Biochemist: The target is a DUF1697 domain-containing protein from Paracoccaceae, with this sequence: MTVWVCLLRGVNVGGANRLPMPEFRALLADLGLPGAVSHIQSGNAVFRAAEAPEVLAARISHGLARRFGIATPVLLRSLAQIEAALAANPFPEAAPTALHFFFLGNGLSDDLQVSLQARAVDGETLVVANDLAWLHAPVGIGRSRLAEALGRLKLPVTARNLRTVQALAKIARTLP

The starting minibinder is: VDKEALEQLIEVFKYDSYKPGDARVEVALQLVEEEISEKDQEKAFKAYSKYAKKVEKNKGKPTKKDRKKVIKDLKKILG

Structure prediction before any mutation:
């Protein structure tokens, strides 16, 4: 049994992808994932499961589409992966509000990484490791050219601030 | 502390032609939920939801008027 953190892209940010968290937890229970704990309304859930992550992601994706008409990437990370991401943070001195995690469905090619890095402005810095990128945006996320470019990638991607990732790790560690 | 989270959300609307679902807005809304009071969260989400609804009716294309309105509403929360 692995503790999984489920990350949905683009729910409850207005418009078509409205998903109340109690409804999301009920869907997860009906999919055989009872006792899931959600955190804030950006589509985060923590649960135990024995299945492979690609099986879980497909099940959740199909359930979201069938029950709510929501078609959005479903990304999964184990507690071990979340803790490794926190431990490997290359910006330990960054203000927590300025440090963001981009969870990727695929690794980035070297050429794409070079292209992204070239867009940095205002002292922002991007570090990529496998299917994760850390973005330090010292003047704020709203002006970030890197966040804009990352969000436009043609692969599954979703972003979480450091405080949210820390909260998800804490929930995952204490899951009954 | 709570002013910073709201200002980051406001900057998303000032800086560029923004659309709902932008990674910058996703992160800014997380900061609002993590950093500010429940009362001010409710006001911020209500202001944002009105904006997002209008943009959706305009087929994902925000107008200058829509952006000015959401900025004005968010700034009222700052005081």
């Amino acid at each position: 049994m692995t503790v999984w953190v489920c990350l949905l892209r683009g729910v409850n940010v207005g418009g078509a992808n409205r998903l109340p968290m109690p409804e999301f937890r009920a869907l997860l229970a009906d999919l055989g994932l009872p006792g899931a704990v959600s955190h804030i309304q950006s589509g985060n859930a923590v649960f135990r499961a024995a299945e492979a992550p690609e099986v879980l992601a497909a099940r959740i994706s199909h359930g979201l589409a069938r029950r709510f008409g929501i078609a959005t990437p479903v990304l999964l990370r184990s507690l071990a992966q979340i803790e490794a991401a926190l431990a490997a943070n290359p910006f330990p001195e960054a203000a927590p509000t300025a440090l963001h995690f981009f969870f990727l469905g695929n690794g980035l090619s070297d050429d794409l990484q070079v292209s992204l890095q070239a867009r940095a402005v205002d002292g922002e810095t991007l570090v990529v490791a496998n299917d994760l990128a850390w973005l330090h945006a010292p003047v704020g996320i709203g002006r970030s050219r890197l966040a804009e470019a990352l969000g436009r990638l043609k692969l599954p991607v979703t972003a979480r601030n450091l405080r949210t990732v820390q909260a998800l790790a804490k929930i995952a560690r204490t899951l009954p | 502390v709570d002013k910073e989270a709201l200002e980051q959300l406001i900057e998303v609307f000032k800086y560029d032609s923004y659309k709902p679902g932008d990674a910058r807005v996703e992160v800014a809304l997380q900061l609002v939920e993590e950093e500010i009071s429940e009362k001010d969260q409710e006001k911020a989400f209500k202001a944002y939801s009105k904006y997002a609804k209008k943009v959706e009716k305009n087929k994902g294309k925000p107008t200058k008027k829509d952006r000015k309105k959401v900025i004005k509403d968010l700034k009222k929360i700052l005081g």

Structural biologist: Every structure and binding effect we discuss is a computed prediction, and none has been measured.

Biochemist: What does E11Q do, in the binder's first helix?

Structural biologist: Predicted binding is essentially unchanged, so the starting design remains our template, the best so far. Glu11 rests against the target's Gly142. The neutral Gln adds hydrogen bonds to the backbone of target Val139 and Gly142 and touches Gly140 and Arg143, yet these extra contacts bring no clear advantage.

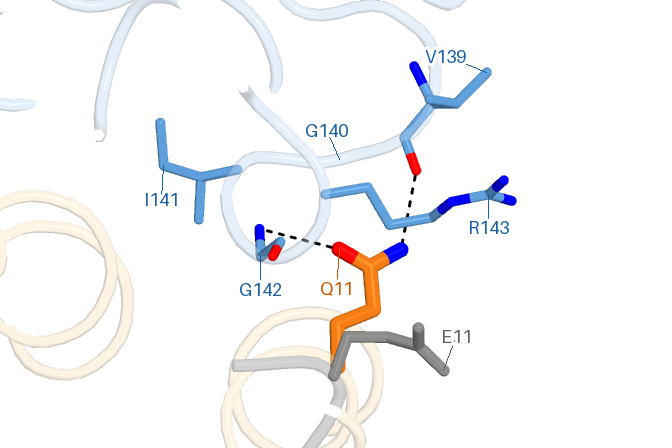
E11Q near target Val139, Gly142 and Arg143, with the old side chain in gray, the new one in orange and target residues in blue. Only one of the repeated predictions is pictured each time, with dashes for its possible hydrogen bonds; the text counts only contacts that most of the models share.

Biochemist: And E26D, in the second helix?

Structural biologist: The modelled interaction gets weaker, and the template stays. Glu26 hydrogen-bonds to the backbone of target Gly10, while the shorter Asp only grazes Val13. The binder also moves, and its Gln30 and Tyr48 lose hydrogen bonds to the target backbone, so the cost may be spread across the interface.

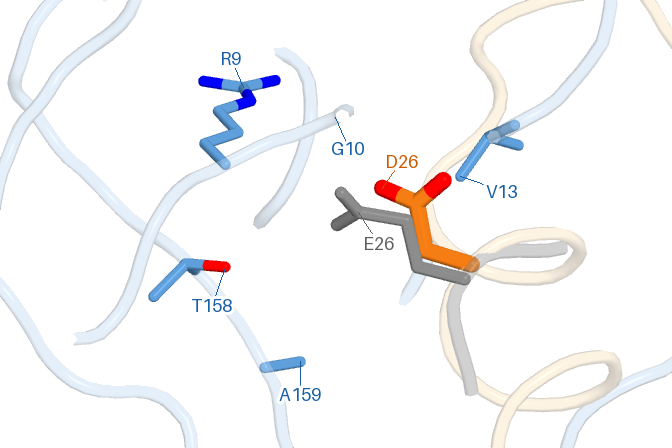
E26D beside target Gly10 and Val13.

Biochemist: What about Q30D, one turn further along?

Structural biologist: The calculation disfavors it, so we keep Gln. Gln30 lies against target Ile40 and Arg160 and hydrogen-bonds to the backbone of Ala159 and Asn161, both in a strand. Asp keeps Ile40 and bonds to Ser42 instead. It is shorter and has no side-chain hydrogen to donate, and probably cannot replace those backbone bonds.

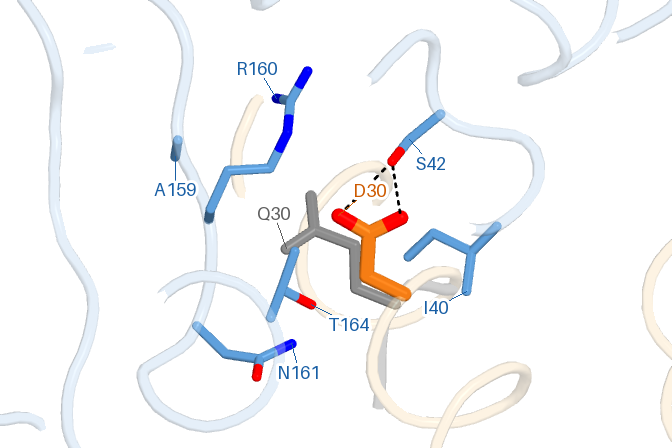
Q30D among target Ile40, Ser42, Ala159 and Asn161.

Biochemist: How does E4L fare, near the start of the first helix?

Structural biologist: It is predicted to weaken binding and is not kept. Glu4 both touches and hydrogen-bonds to target Thr97. Leucine cannot make that bond and hardly reaches the threonine, which suggests a polar side chain suits this spot better.

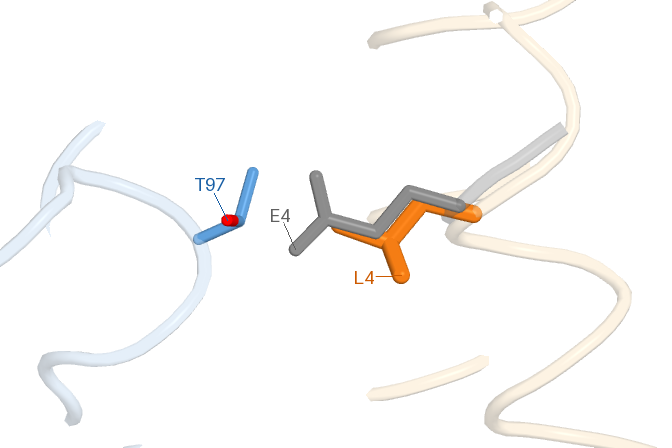
E4L next to target Thr97.

Biochemist: Back in the second helix, what happens with Q30N?

Structural biologist: This design is less likely to bind, by the model, so Gln stays. Like Asp, Asn touches target Ile40 and bonds to Ser42 but loses Ala159, Arg160 and Asn161. Since it retains the amide, charge alone cannot explain both results. The shared problem seems to be reach: each is one carbon shorter than Gln.

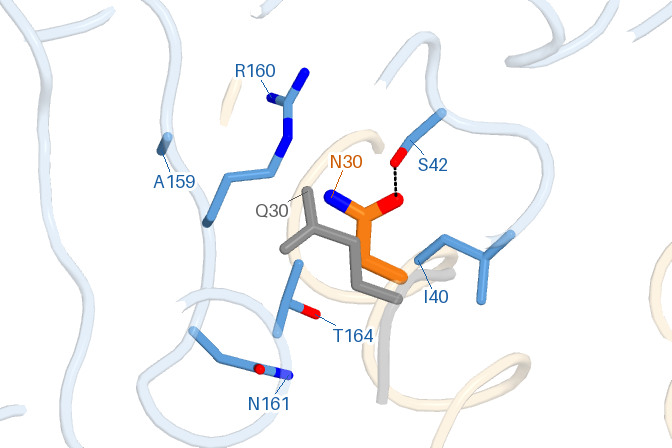
Q30N with target Ile40, Ser42, Ala159 and Asn161.

Biochemist: And E26P?

Structural biologist: The modelled interaction gets stronger, and this becomes the template. Proline gives up the hydrogen bond to target Gly10 and sits against Val13. Further along, binder Glu34 gains contacts with target His39, Ile40 and Thr164. Asp lost the Gly10 bond too, so that bond looks dispensable. A compact nonpolar ring may simply suit the valine better than either acid does.

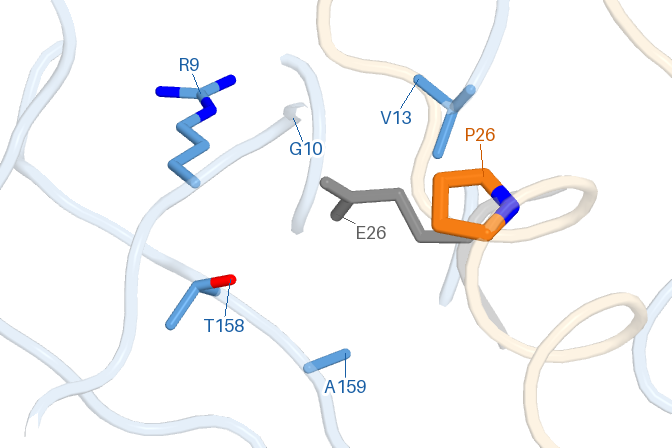
E26P near target Gly10 and Val13.

Biochemist: With Pro26 in place, what does Q30M do?

Structural biologist: Predicted binding weakens sharply, and the change is dropped. The model cannot place this binder with confidence, so there are no new contacts to interpret. Methionine has the length but lacks the amide that bonds to the backbone of target Ala159 and Asn161. Taken with Asp and Asn, that suggests the site needs both.

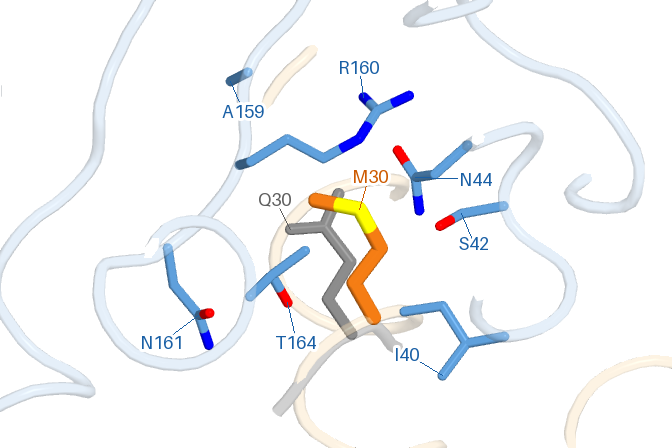
Q30M with target Ile40, Ala159, Arg160 and Asn161.

Biochemist: What about F45W, in the third helix?

Structural biologist: The calculation strongly disfavors it, and the template stands. Phe45 lies against Asn12 and Arg18 in a target loop. With Trp, no reliable binding arrangement emerges. The larger ring may be hard to accommodate there, though that is only an inference.

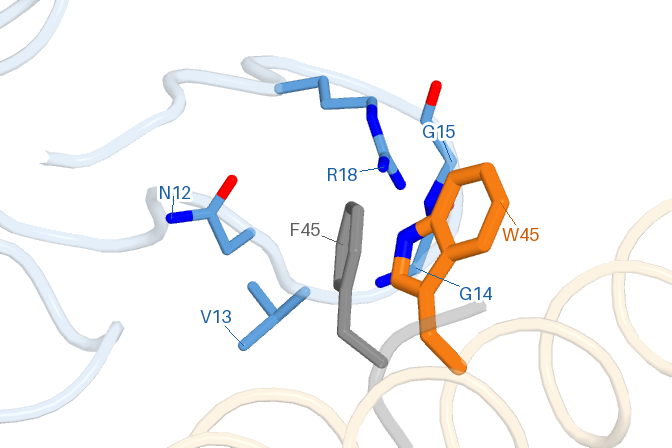
F45W beside target Asn12 and Arg18.

Biochemist: And F45T, at the same position?

Structural biologist: That is predicted to strengthen binding, so Thr45 joins Pro26 in the template. Threonine keeps the contact with target Asn12 and lets go of Arg18. Elsewhere, binder Gln8 gains a hydrogen bond to target Thr97. A small polar side chain may fit this polar loop more easily than an aromatic ring, which would also agree with the Trp result.

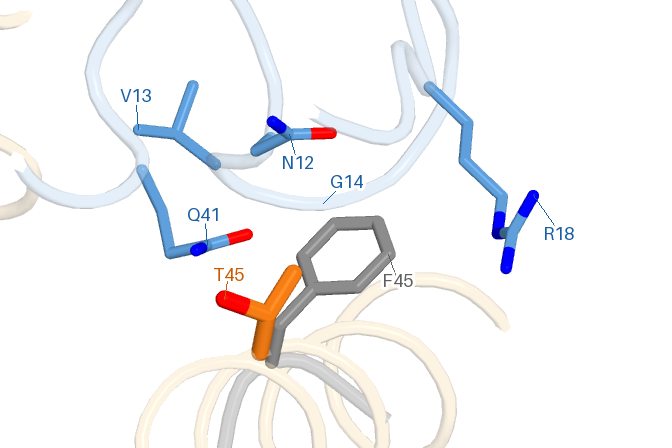
F45T beside target Asn12 and Arg18.

Biochemist: How does E34G do, late in the second helix?

Structural biologist: By the model, it is much less likely to bind, so Glu stays. Glu34 hydrogen-bonds to target His39 and Thr164 and also touches Ile40 and Arg163. Glycine holds none of these, the binder sits differently, and its Gln8 loses the bonds to target Thr97. Glu34 looks like an anchor, and glycine may also loosen the helix.

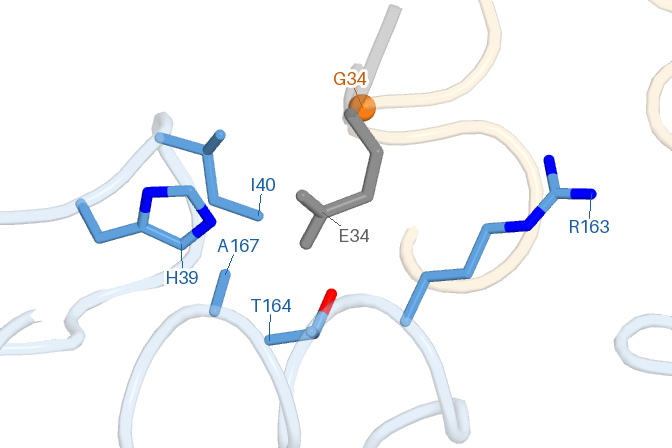
E34G among target His39, Ile40, Arg163 and Thr164.

Biochemist: What comes of Q41P, in the binder's third helix?

Structural biologist: The modelled interaction gets far weaker, leaving the template as it is. The binder's Gln41 touches target Ile40 and hydrogen-bonds to the target's own Gln41. Proline makes no lasting contact, and the binder is displaced, with Glu4 and Gln8 losing their hold on target Thr97. Having no backbone NH, proline may also disturb this helix, even though it suits position 26.

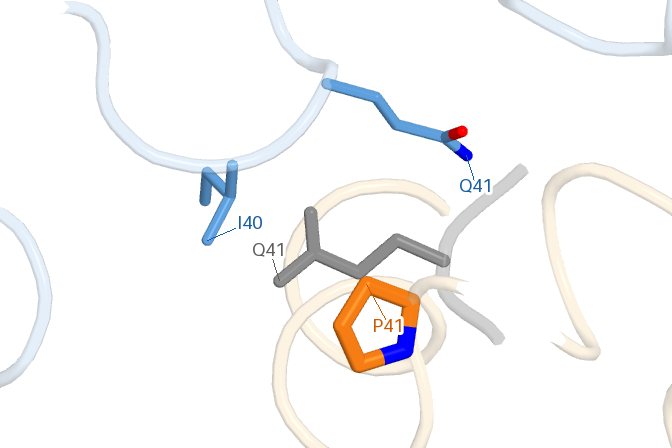
Binder Q41P opposite target Ile40 and Gln41.

Biochemist: And R24I, early in the second helix?

Structural biologist: It is predicted to weaken binding greatly, and we keep Arg. Arg24 runs along target Ile141, Gly142 and Glu148 and hydrogen-bonds to the Gly142 backbone. Isoleucine touches only Ala147 and Glu148. The change removes a positive charge near target Arg145, but arginine's reach and hydrogen bond apparently outweigh any repulsion.

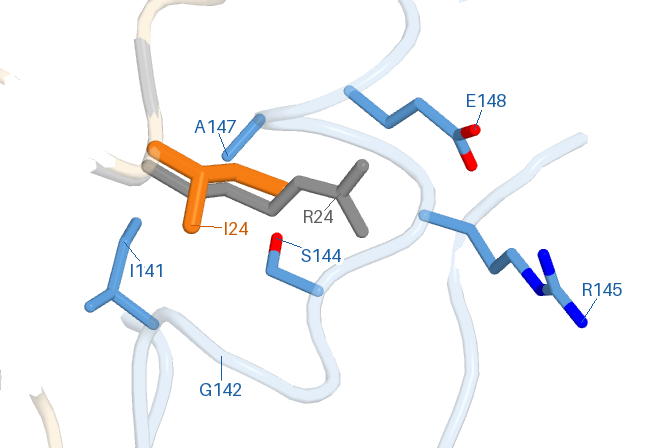
R24I near target Ile141, Gly142, Arg145 and Glu148.

Biochemist: What does A28I do, in the middle of that helix?

Structural biologist: It is heavily disfavored by the calculation, so Ala remains. Ala28 only brushes target Ile141, and isoleucine makes fuller contact. However, the binder repositions, its Ala23 leaves target Phe102, and its Gln8 trades bonds to Thr97 for contacts at Gly140 to Gly142. The added bulk probably keeps the helix from seating as before.

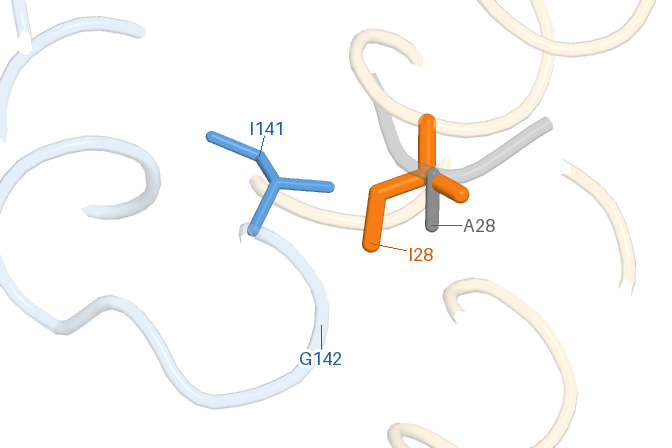
A28I by target Ile141 and Gly142, with the old binder superimposed on the new pose.

Biochemist: How about E33R, also in the second helix?

Structural biologist: The design is far less likely to bind, according to the model, and is set aside. Glu33 lies against target Ile40 and Gln41 and hydrogen-bonds to the Gln41 backbone. Arginine instead bonds to the backbone of Asn12 and touches Val13, while the binder shifts and its Glu4 and Gln8 lose target Thr97. A longer, positive side chain seems unable to fill the acid's role.

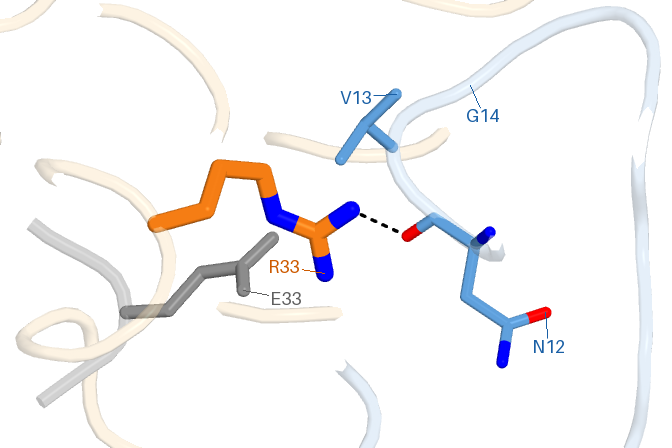
E33R near target Asn12 and Val13, with the old binder superimposed on the new pose.

Biochemist: And L31H, two residues earlier?

Structural biologist: The modelled interaction gets weaker, so Leu is retained. Leu31 touches both target Thr97 and Asn161, while histidine keeps only Thr97. Binder Val27 picks up contacts with target Arg160 and Asn161, but Gln8 loses its bond to the Thr97 backbone. The flat, polar ring probably fills this space less well.

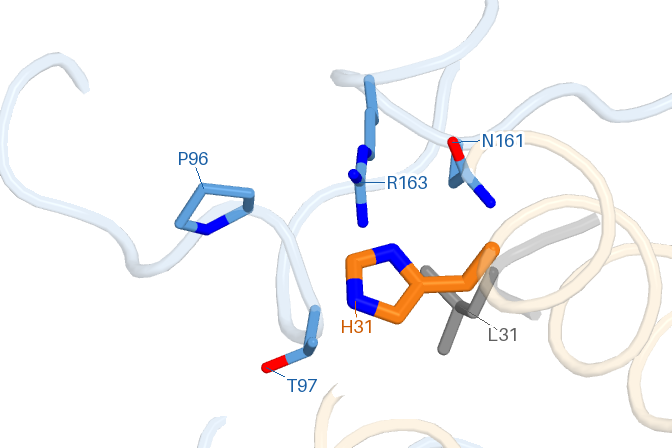
L31H with target Thr97 and Asn161.

Biochemist: Which design is best overall?

Structural biologist: The one carrying E26P and F45T. The calculation favors it by a wide margin over the start, and its interface is predicted with confidence. Its sequence is: VDKEALEQLIEVFKYDSYKPGDARVPVALQLVEEEISEKDQEKATKAYSKYAKKVEKNKGKPTKKDRKKVIKDLKKILG

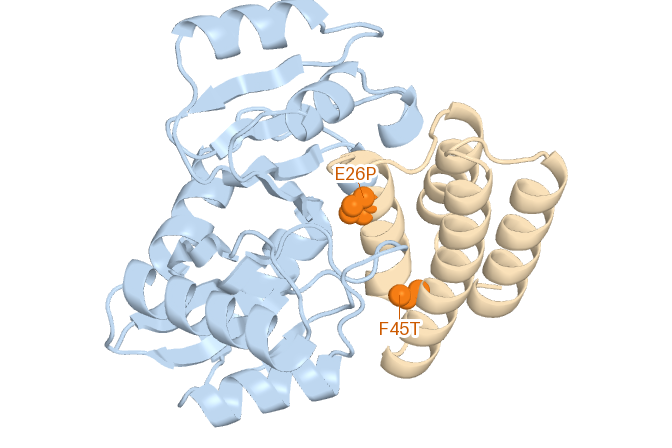
The final complex, with the target in pale blue, the binder in pale orange and the changed side chains, Pro26 and Thr45, as orange spheres.

Biochemist: So what does this target want from a binder?

Structural biologist: The predictions favor an interface carried mainly by the binder's second helix, with long polar side chains making specific hydrogen bonds. Gln30 reaches the backbone of target Ala159 and Asn161, Glu33 the backbone of Gln41, Glu34 reaches His39 and Thr164, and Arg24 the backbone of Gly142. Between them, the model prefers compact nonpolar residues: Pro26 against target Val13, a small Ala28 near Ile141, and Leu31 against Thr97 and Asn161. Binder Val27 also contacts target His100, Ile141 and Ala159, though no change tests it.

On the flanks, the predictions favor polar residues: binder Glu4 at target Thr97, Gln41 facing the target's Gln41, and a small Thr45 beside Asn12. Position 11 accepts Glu or Gln. They argue against shortening Gln30 or removing its amide, stripping the hydrogen-bonding groups from positions 4, 24, 34 or 41, reversing the charge at 33, and putting Asp at 26, His at 31 or extra bulk at 28 or 45. A new local contact appears to be worth little if it unseats the rest of the binder.